# Mutating a nanobody against ribosomal protein uS9

The target was uS9, a protein of the bacterial small ribosomal subunit, and the binder was a 112-residue nanobody.

Target sequence: MPKFKKNNNKKIEKLPTSDCFYSVGRRKTAIAQVRLYKGKGDIFVNNKNAKDYFPEAFYTKLIEPLSDLSFQGKYDIYALVLGGGLSSQADAIKLGISRSLLKENPELKATLKKSKFLTRDSRVVERKKPGRKKARKSPQWAKR

Starting nanobody: EVQLVESGGGLVQAGGSLRLSCVASGIISEENAMAWYRQPPGNERDWVATIIARLADYADSVKGRFTVSRDNAKNTLYLQMNSLEPEDTATYYCWDYKNSIWGQGTLVTVSS

A model of the two together, with the target as the first chain:
């Protein structure tokens, strides 16, 4: 909602005053601003609780860097995202979370890379004969 | 440290147009979110528009009348305001999401 209507659950401009680790994540046309704070596990997206913003499957995906590293309950996350659909937005936030974790603790780099949490989805396209974009060169006849 | 300075406010008649500028003292990456807010007299600050790169979102009350844009070469954020109404009277602020920094504001008065 523009004005962050009352049903938004969060006030506009209300970000914690403590230090944070800020990063940007991207997926397709989605661009996410991610602020990571030490905290108790609250996650907000576009001024809504992340569980209210995303279907459960997408929420589970975006928190994988936290859950896989056993960081549940240790960080609060504030994300502002535009562009793309919900799946792309979740992926953009996931990348932003991973980048912020790396800024907070550089020793995580090897672990995050091994789990592919720092990858912008660059190569998976091909093993996926199913998907490839160019491999799909489908004609745009559907819209004429 | 990044500082934001708004300008371009003034008195304009209803139906008129005005363009606000927000100049940042440091380079702001186009990937970083910037926003416009406004504070009507005696009221709380309301969100107006947000821009990330070329993606923009608007409050319902200004959609179709206001356009946010940025000129990265000039490190400047713009708000083009058309079809202004007396209800648009407010002090307009720009905001940098990354640094959580506000400008000083520029007053827009729309007379009937």
């Amino acid at each position: 909602m523009p004005k962050f209507k009352k049903n938004n659950n969060k006030k506009i401009e209300k970000l914690p005053t403590s230090d944070c680790f800020y990063s940007v994540g991207r997926r397709k046309t989605a661009i996410a601003q991610v602020r990571l704070y030490k905290g108790k596990g609250d996650i907000f997206v576009n001024n809504k609780n992340a569980k209210d913003y995303f279907p459960e499957a997408f929420y589970t995906k975006l928190i994988e860097p936290l859950s896989d590293l056993s960081f549940q309950g240790k960080y609060d996350i504030y994300a502002l995202v535009l562009g793309g659909g919900l799946s792309s937005q979740a992926d953009a936030i996931k990348l932003g979370i991973s980048r912020s974790l790396l800024k907070e603790n550089p020793e995580l780099k090897a672990t995050l890379k091994k789990s592919k949490f720092l990858t912008r989805d660059s190569r998976v396209v091909e093993r996926k004969k199913p998907g490839r974009k160019k491999a799909r060169k489908s004609p745009q006849w559907a819209k004429r | 440290e990044v500082q934001l300075v708004e300008s371009g406010g003034g008195l304009v008649q209803a139906g008129g147009s005005l363009r606000l500028s927000c100049v940042a003292s440091g380079i702001i990456s186009e990937e970083n979110a910037m926003a416009w807010y406004r504070q009507p007299p005696g009221n709380e600050r309301d969100w107006v528009a947000t821009i990330i790169a070329r993606l923009a979102d608007y409050a319902d009350s200004v959609k179709g009348r206001f356009t946010v844009s940025r000129d990265n070469a000039k490190n400047t954020l713009y708000l083009q305001m058309n079809s202004l109404e007396p209800e648009d009277t407010a002090t307009y602020y720009c905001w940098d999401y990354k640094n959580s920094i506000w400008g000083q504001g520029t007053l827009v008065t729309v007379s009937s």

Residues are numbered sequentially along each chain, not by an antibody scheme. All structures and effects on binding described here were predicted computationally, and none was measured.

The starting design lay against the target's strands with all three CDR loops. In CDR1, E31 formed a salt bridge with target R26 and packed on target V24, while E31 and A33 made backbone hydrogen bonds to target Q33. In CDR2, I52 and L55 covered target I31 and L82, and D57 also rested on L82. In CDR3, Y97 sat among target L15, Y22, Q33, R35 and L80, and both Y97 and K98 made backbone hydrogen bonds to target R35. Nanobody Y37, W47 and W95 met the target's N-terminal stretch.

Each candidate was built from the working design, the best so far, and compared with it. Mutations always refer to the nanobody.

## E31K and Y58F

With E31K and Y58F, predicted affinity decreased sharply. K31 kept the backbone bond to target Q33, but put a positive charge beside target R26 where there had been a salt bridge. Repulsion is a plausible cause, since position 58 had no steady target contact with either side chain. The starting design remained the working design.

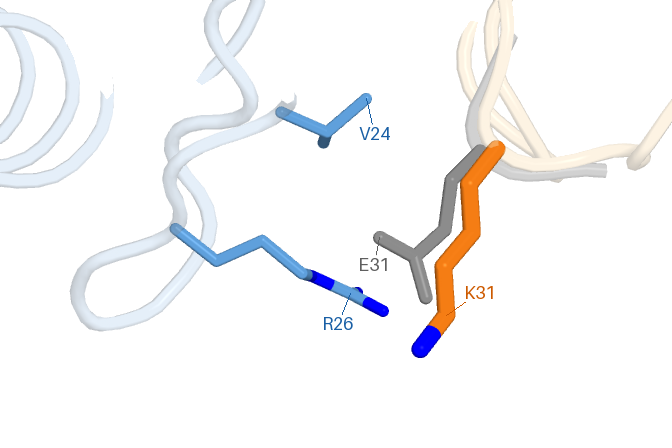
E31K near target V24 and R26, with the old side chain in gray, the new one in orange and target residues in blue. Dashes in these pictures mark polar contacts in a single prediction; only those that persist from model to model count as bonds in the text.

## E31D and D57S

The pairing of E31D with D57S was expected to hurt binding. The shorter D31 still formed the salt bridge with target R26 but no longer reached target V24, and S57 lost the contact with target L82. Either loss could have mattered, and neither mutation was kept.

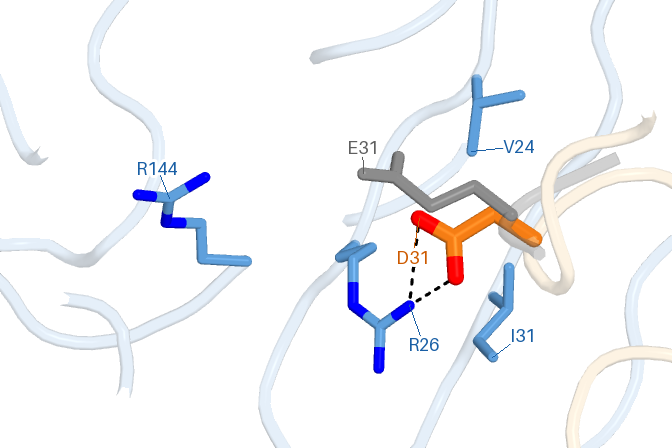
E31D with target V24, R26, I31 and R144.

## Y58M and K98F

A candidate carrying Y58M and K98F was far less likely to bind, by the model. F98 packed on target Y22 and bonded through its backbone to target R35, as the lysine had, and M58 made no steady contact. The nanobody shifted on the target, but these local contacts do not explain why. The candidate was dropped.

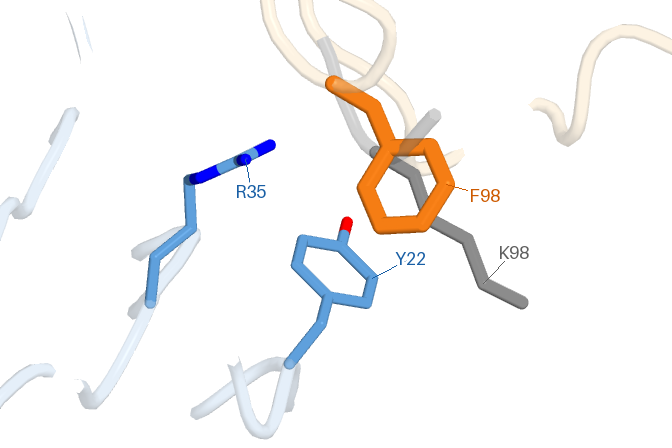
K98F beside target Y22 and R35.

## E31V and Y97N

E31V together with Y97N brought a large decrease in predicted affinity. The model could no longer place the nanobody reliably, so the new contacts are unknown. The mutations removed both the partner of target R26 and the ring that had spanned target Y22, R35 and L80, a surface asparagine is probably too small and polar to cover. Both were discarded.

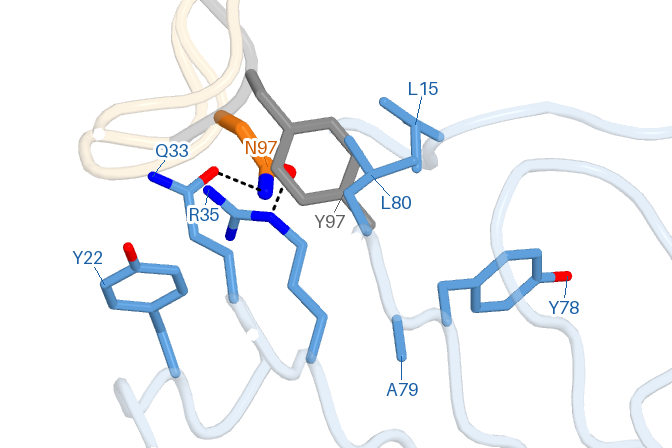
Y97N among target L15, Y22, Q33, R35, Y78, A79 and L80.

## E31F, A53F and Y97D

Combining E31F, A53F and Y97D was expected to hurt badly. Again no dependable binding arrangement emerged. A53 had only grazed target I31, whereas Y97 had been broadly engaged, which makes replacing its ring with a small charged group the leading suspect. With three mutations at once that remains an inference, and the working design stayed as it was.

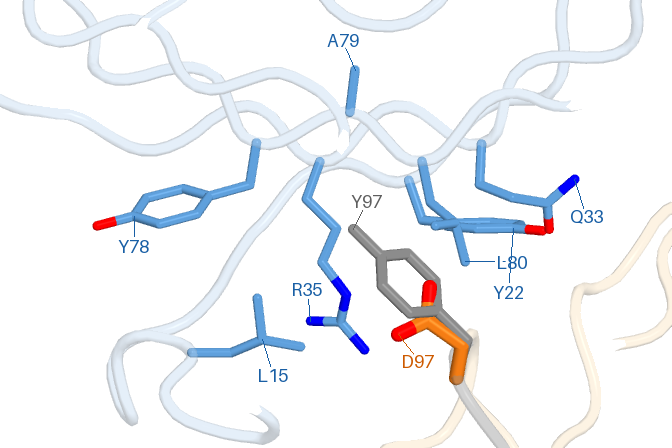
Y97D laid onto the earlier design's pose, with target L15, Y22, Q33, R35, Y78, A79 and L80.

## D57L and S100D

For D57L with S100D, predicted affinity fell steeply. Leucine might seem a natural partner for target L82, yet L57 failed to hold the contact that aspartate had made. D100 only brushed target R35. The nanobody moved, separating its Y37 from target I12 and its L55 from target I31, and the candidate was set aside.

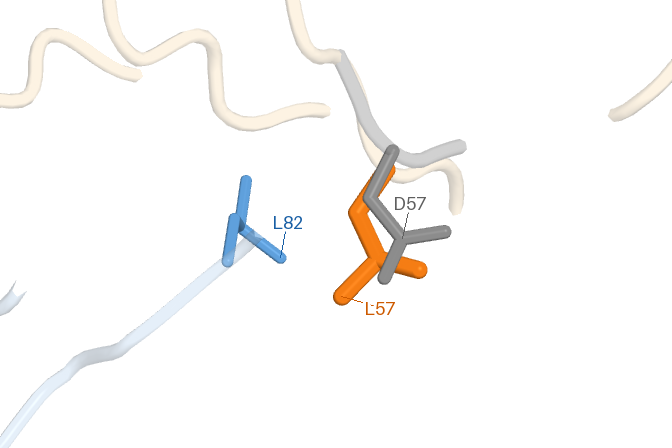
D57L near target L82.

## A56T and S100N

With A56T and S100N, predicted affinity increased. Both positions stayed peripheral, T56 just touching target L82 and N100 just touching target L15 and R35, much like their predecessors. Elsewhere, nanobody L55 gained contact with target G83 and W95 with target E13, while Y37 lost target I12. A small resettling of the interface may account for the gain, which cannot be assigned to either mutation. This candidate became the working design.

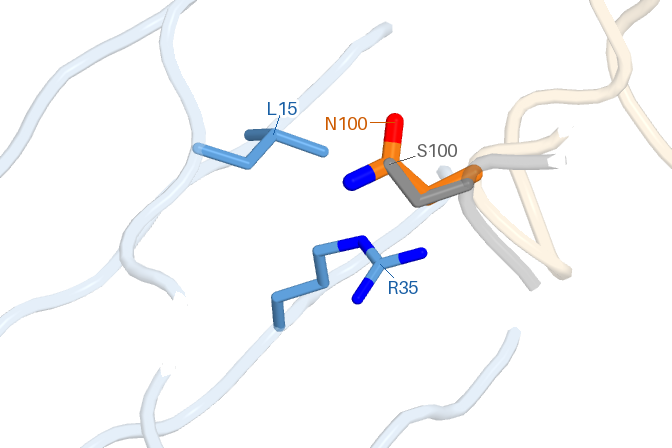
S100N beside target L15 and R35.

## N32E and Y97F

Adding N32E and Y97F made the nanobody more likely to bind, by the model. F97 kept the tyrosine's contacts, including the backbone bond to target R35, and also reached target I12. This suggests that the site valued the ring and did not need the hydroxyl. E32 remained only lightly in touch with target Y22 and Q33, while nanobody I52 gained target V81. Both mutations were carried forward.

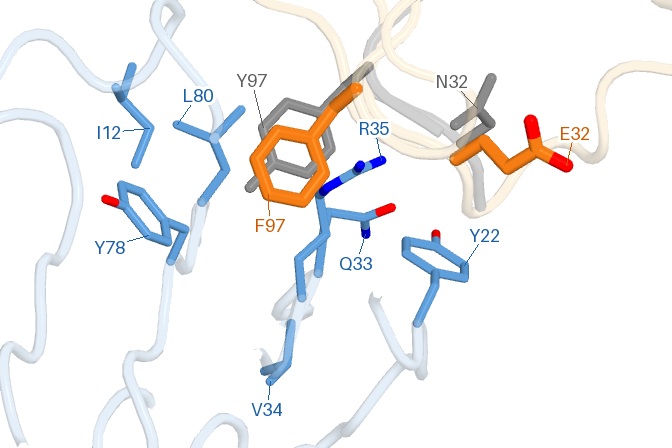
Y97F and N32E with target I12, Y22, Q33, V34, R35, Y78 and L80.

## E32L and A33S

E32L and A33S were expected to weaken binding greatly. L32 had no steady contact, and S33 still packed on target Q33 but lost its backbone hydrogen bond there. Nanobody E31 also lost its packing on target V24. Although nanobody Y37 found a hydrogen bond to target N47, the loosening of CDR1 may have outweighed it. The pair was not retained.

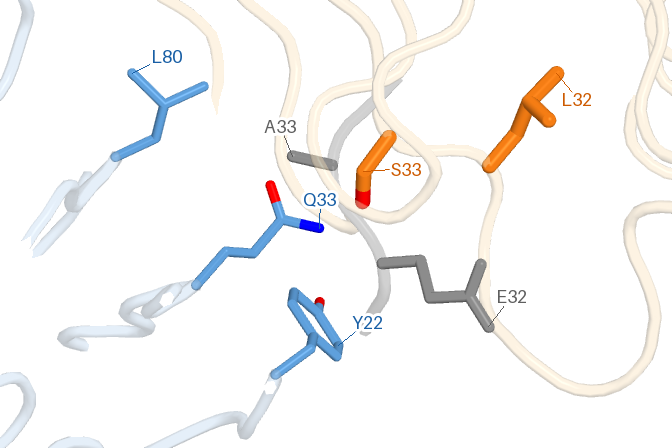
A33S and E32L near target Y22, Q33 and L80.

## L55K and F97D

Introducing L55K and F97D decreased predicted affinity drastically. No convincing model of the complex remained. L55 had covered target I31, L82 and G83, and F97 had filled the patch around target Y22 and L80. Each mutation thus put a charge where nonpolar packing had been, which would probably be costly to shield from water. The working design was unchanged.

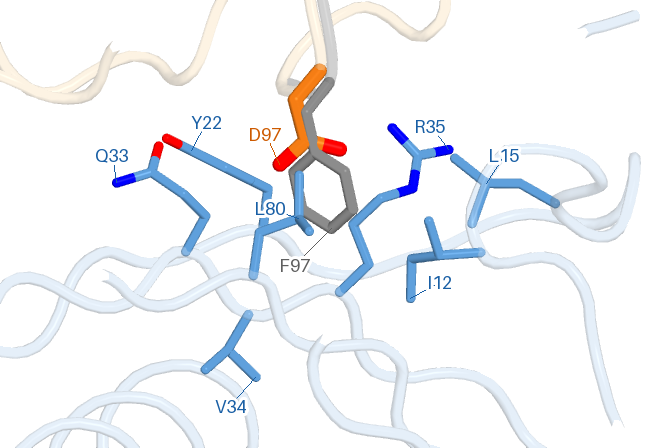
F97D laid onto the earlier design's pose, with target I12, L15, Y22, Q33, V34, R35 and L80.

## F97E and N99R

The F97E and N99R candidate was much less likely to bind, according to the model. E97 made attractive-looking interactions, a salt bridge with target R35 and a hydrogen bond to target Y22. However, it gave up packing on target I12, L15 and Y22, and the nanobody shifted. R99, like the asparagine, merely skimmed target R35. Polar pairing apparently could not replace the ring, and the candidate was dropped.

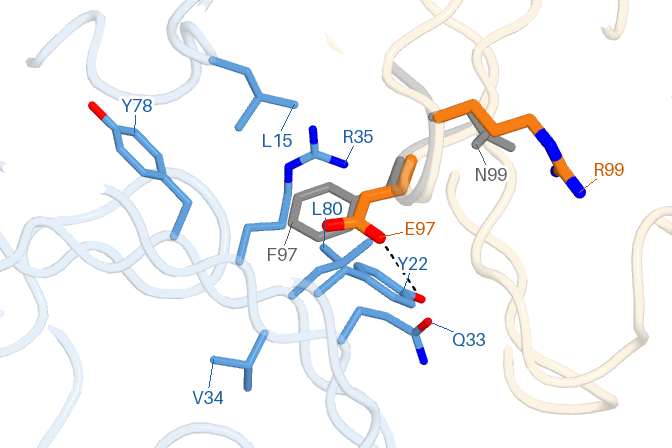
F97E and N99R with target L15, Y22, Q33, V34, R35, Y78 and L80.

## I52T, T56K and D57S

Three CDR2 mutations, I52T, T56K and D57S, together lowered predicted affinity by a wide margin. Isoleucine had packed on target I31, V81 and L82, whereas the smaller, more polar T52 reached only I31. S57 and K56 made only glancing contact with target L82. Uncovering this hydrophobic patch is a likely explanation, and none of the three was kept.

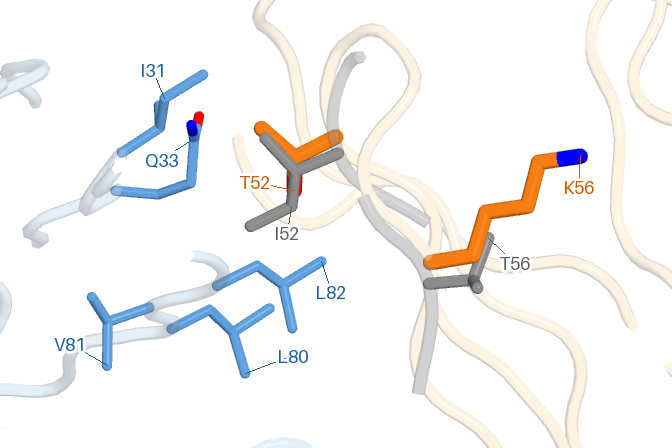
I52T and T56K near target I31, Q33, L80, V81 and L82.

## F97T and N99R

F97T paired with N99R was expected to do serious harm. The nanobody's position on the target became uncertain, leaving no contacts to interpret. Threonine is uncharged, so the result suggests that the trouble at position 97 lay in losing the large ring and not only in introducing charge. The working design stood.

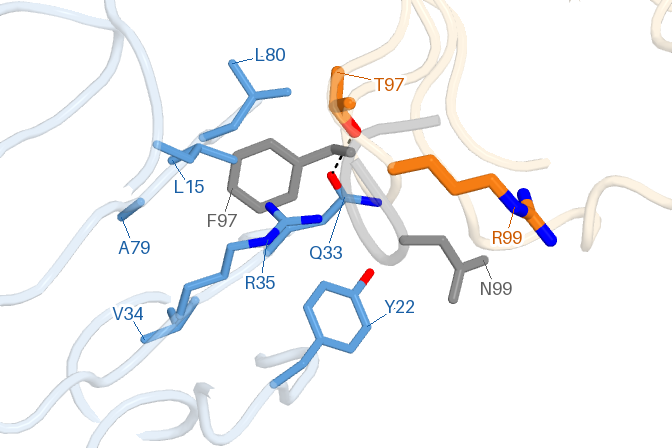
F97T and N99R with target L15, Y22, Q33, V34, R35, A79 and L80.

## E31W and T50S

Predicted affinity decreased with E31W and T50S. W31 traded the salt bridge for packing on target R26 and I31, and kept the backbone bond to target Q33. S50, lacking threonine's methyl group, went from packing on target L82 to scarcely reaching it. Nanobody I52 and F97 each exchanged one neighbor for another. No single cause stood out, and the candidate was not adopted.

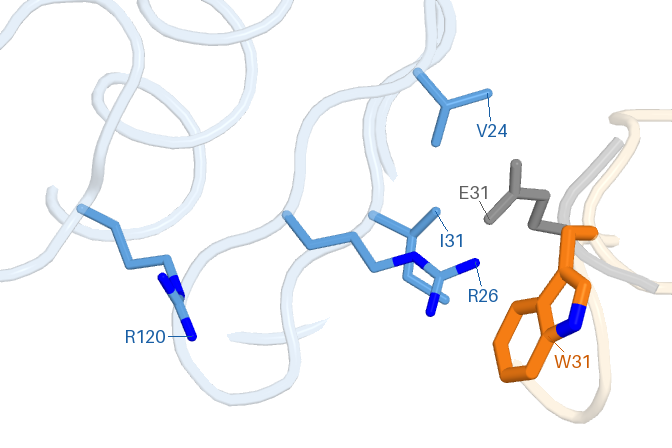
E31W with target V24, R26, I31 and R120.

## E31L, L55F and N99R

Together, E31L, L55F and N99R were expected to help binding. L31 gave up the salt bridge with target R26 and kept only the backbone bond to target Q33, so that salt bridge was dispensable in this combination. F55 retained target L82 and G83 and exchanged target I31 for T29. R99 stayed marginal, while framework R45 gained a backbone bond to target K11 and F97 lost target L15.

The larger ring at position 55 may have contributed, but no candidate isolated it. The presence of N99R here also points to position 97 as the likelier problem in the earlier pairings. All three mutations entered the working design.

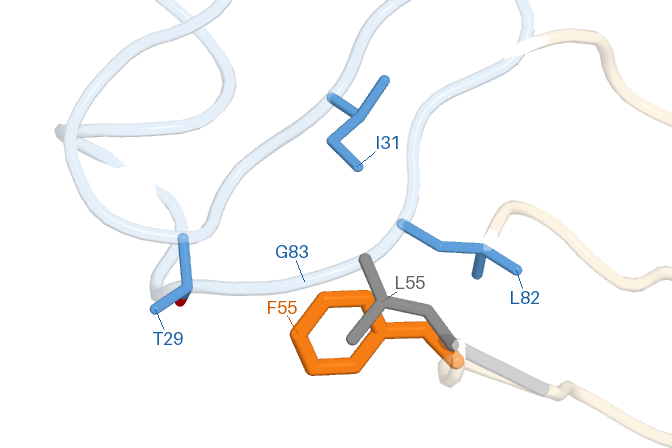
L55F against target T29, I31, L82 and G83.

## L31D and E32D

With L31D and E32D, the nanobody was less likely to bind, by the model. D31 restored a salt bridge with target R26, and D32 touched target Y22 and Q33 as lightly as glutamate had. Nanobody A33 and I52 even gained packing on target L80. The contacts do not explain the decline, but they show that a new salt bridge need not improve a prediction. The pair was discarded.

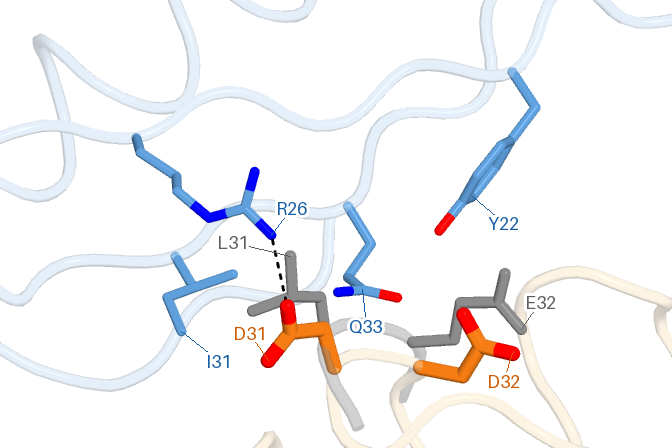
L31D and E32D near target Y22, R26, I31 and Q33.

## E32Y, D57N and K98R

The combination of E32Y, D57N and K98R strongly decreased predicted affinity. Y32 gained packing on target Y22 and V24, N57 stayed on target L82, and R98 reproduced the lysine's contacts, although nanobody I52 lost target Q33. These changes hardly account for so large a drop. One possibility is that removing two acidic side chains was unfavorable against a target rich in lysine and arginine. The candidate was not kept.

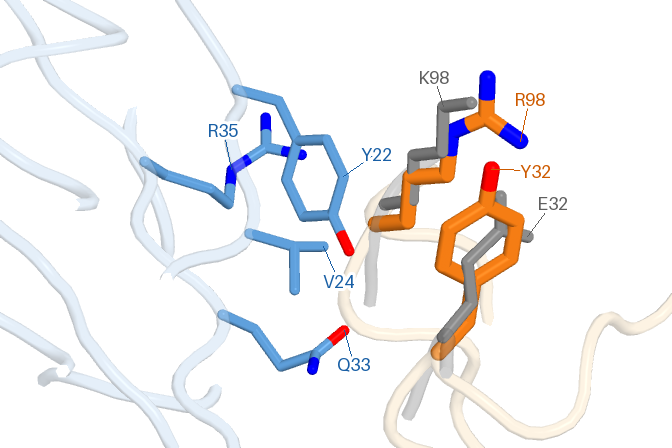
K98R and E32Y with target Y22, V24, Q33 and R35.

## The resulting design and what the target favors

The best design was the working design formed by E31L, L55F and N99R, which also carried A56T, S100N, N32E and Y97F. It was far more likely to bind than the starting nanobody, by the model, and its interface was predicted with confidence.

Final nanobody: EVQLVESGGGLVQAGGSLRLSCVASGIISELEAMAWYRQPPGNERDWVATIIARFTDYADSVKGRFTVSRDNAKNTLYLQMNSLEPEDTATYYCWDFKRNIWGQGTLVTVSS

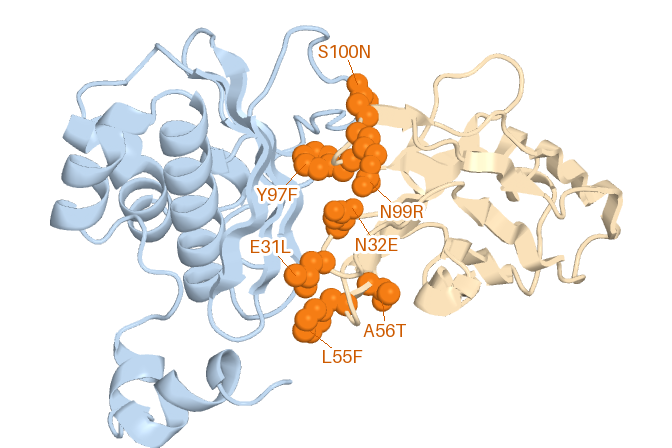
The whole final complex, with the target in pale blue, the nanobody in pale orange and side chains that differ from the start as orange spheres.

The predictions favored an aromatic ring at nanobody position 97, lying on target Y22, Q33, R35 and L80. Every candidate with a smaller polar or acidic residue there fared far worse. They also favored hydrophobic cover around target L82, supplied by I52 and by leucine or phenylalanine at position 55.

Backbone hydrogen bonds ran from nanobody L31 and A33 to target Q33, and from F97 and K98 to target R35. Along the target's N-terminal loop, nanobody Y37, W95 and W102 packed on E13, while nanobody E44 and R45 engaged K11. Position 31 accepted leucine and did not require an acid, although lysine beside target R26 appeared unfavorable.

Every candidate that replaced nanobody A33, I52, D57 or K98 had lower predicted affinity, though always alongside other mutations, so these residues are best kept provisionally. Overall, the predictions favored preserving the nonpolar packing and backbone bonds, and disfavored trading them for charged or small polar side chains, even when a salt bridge resulted.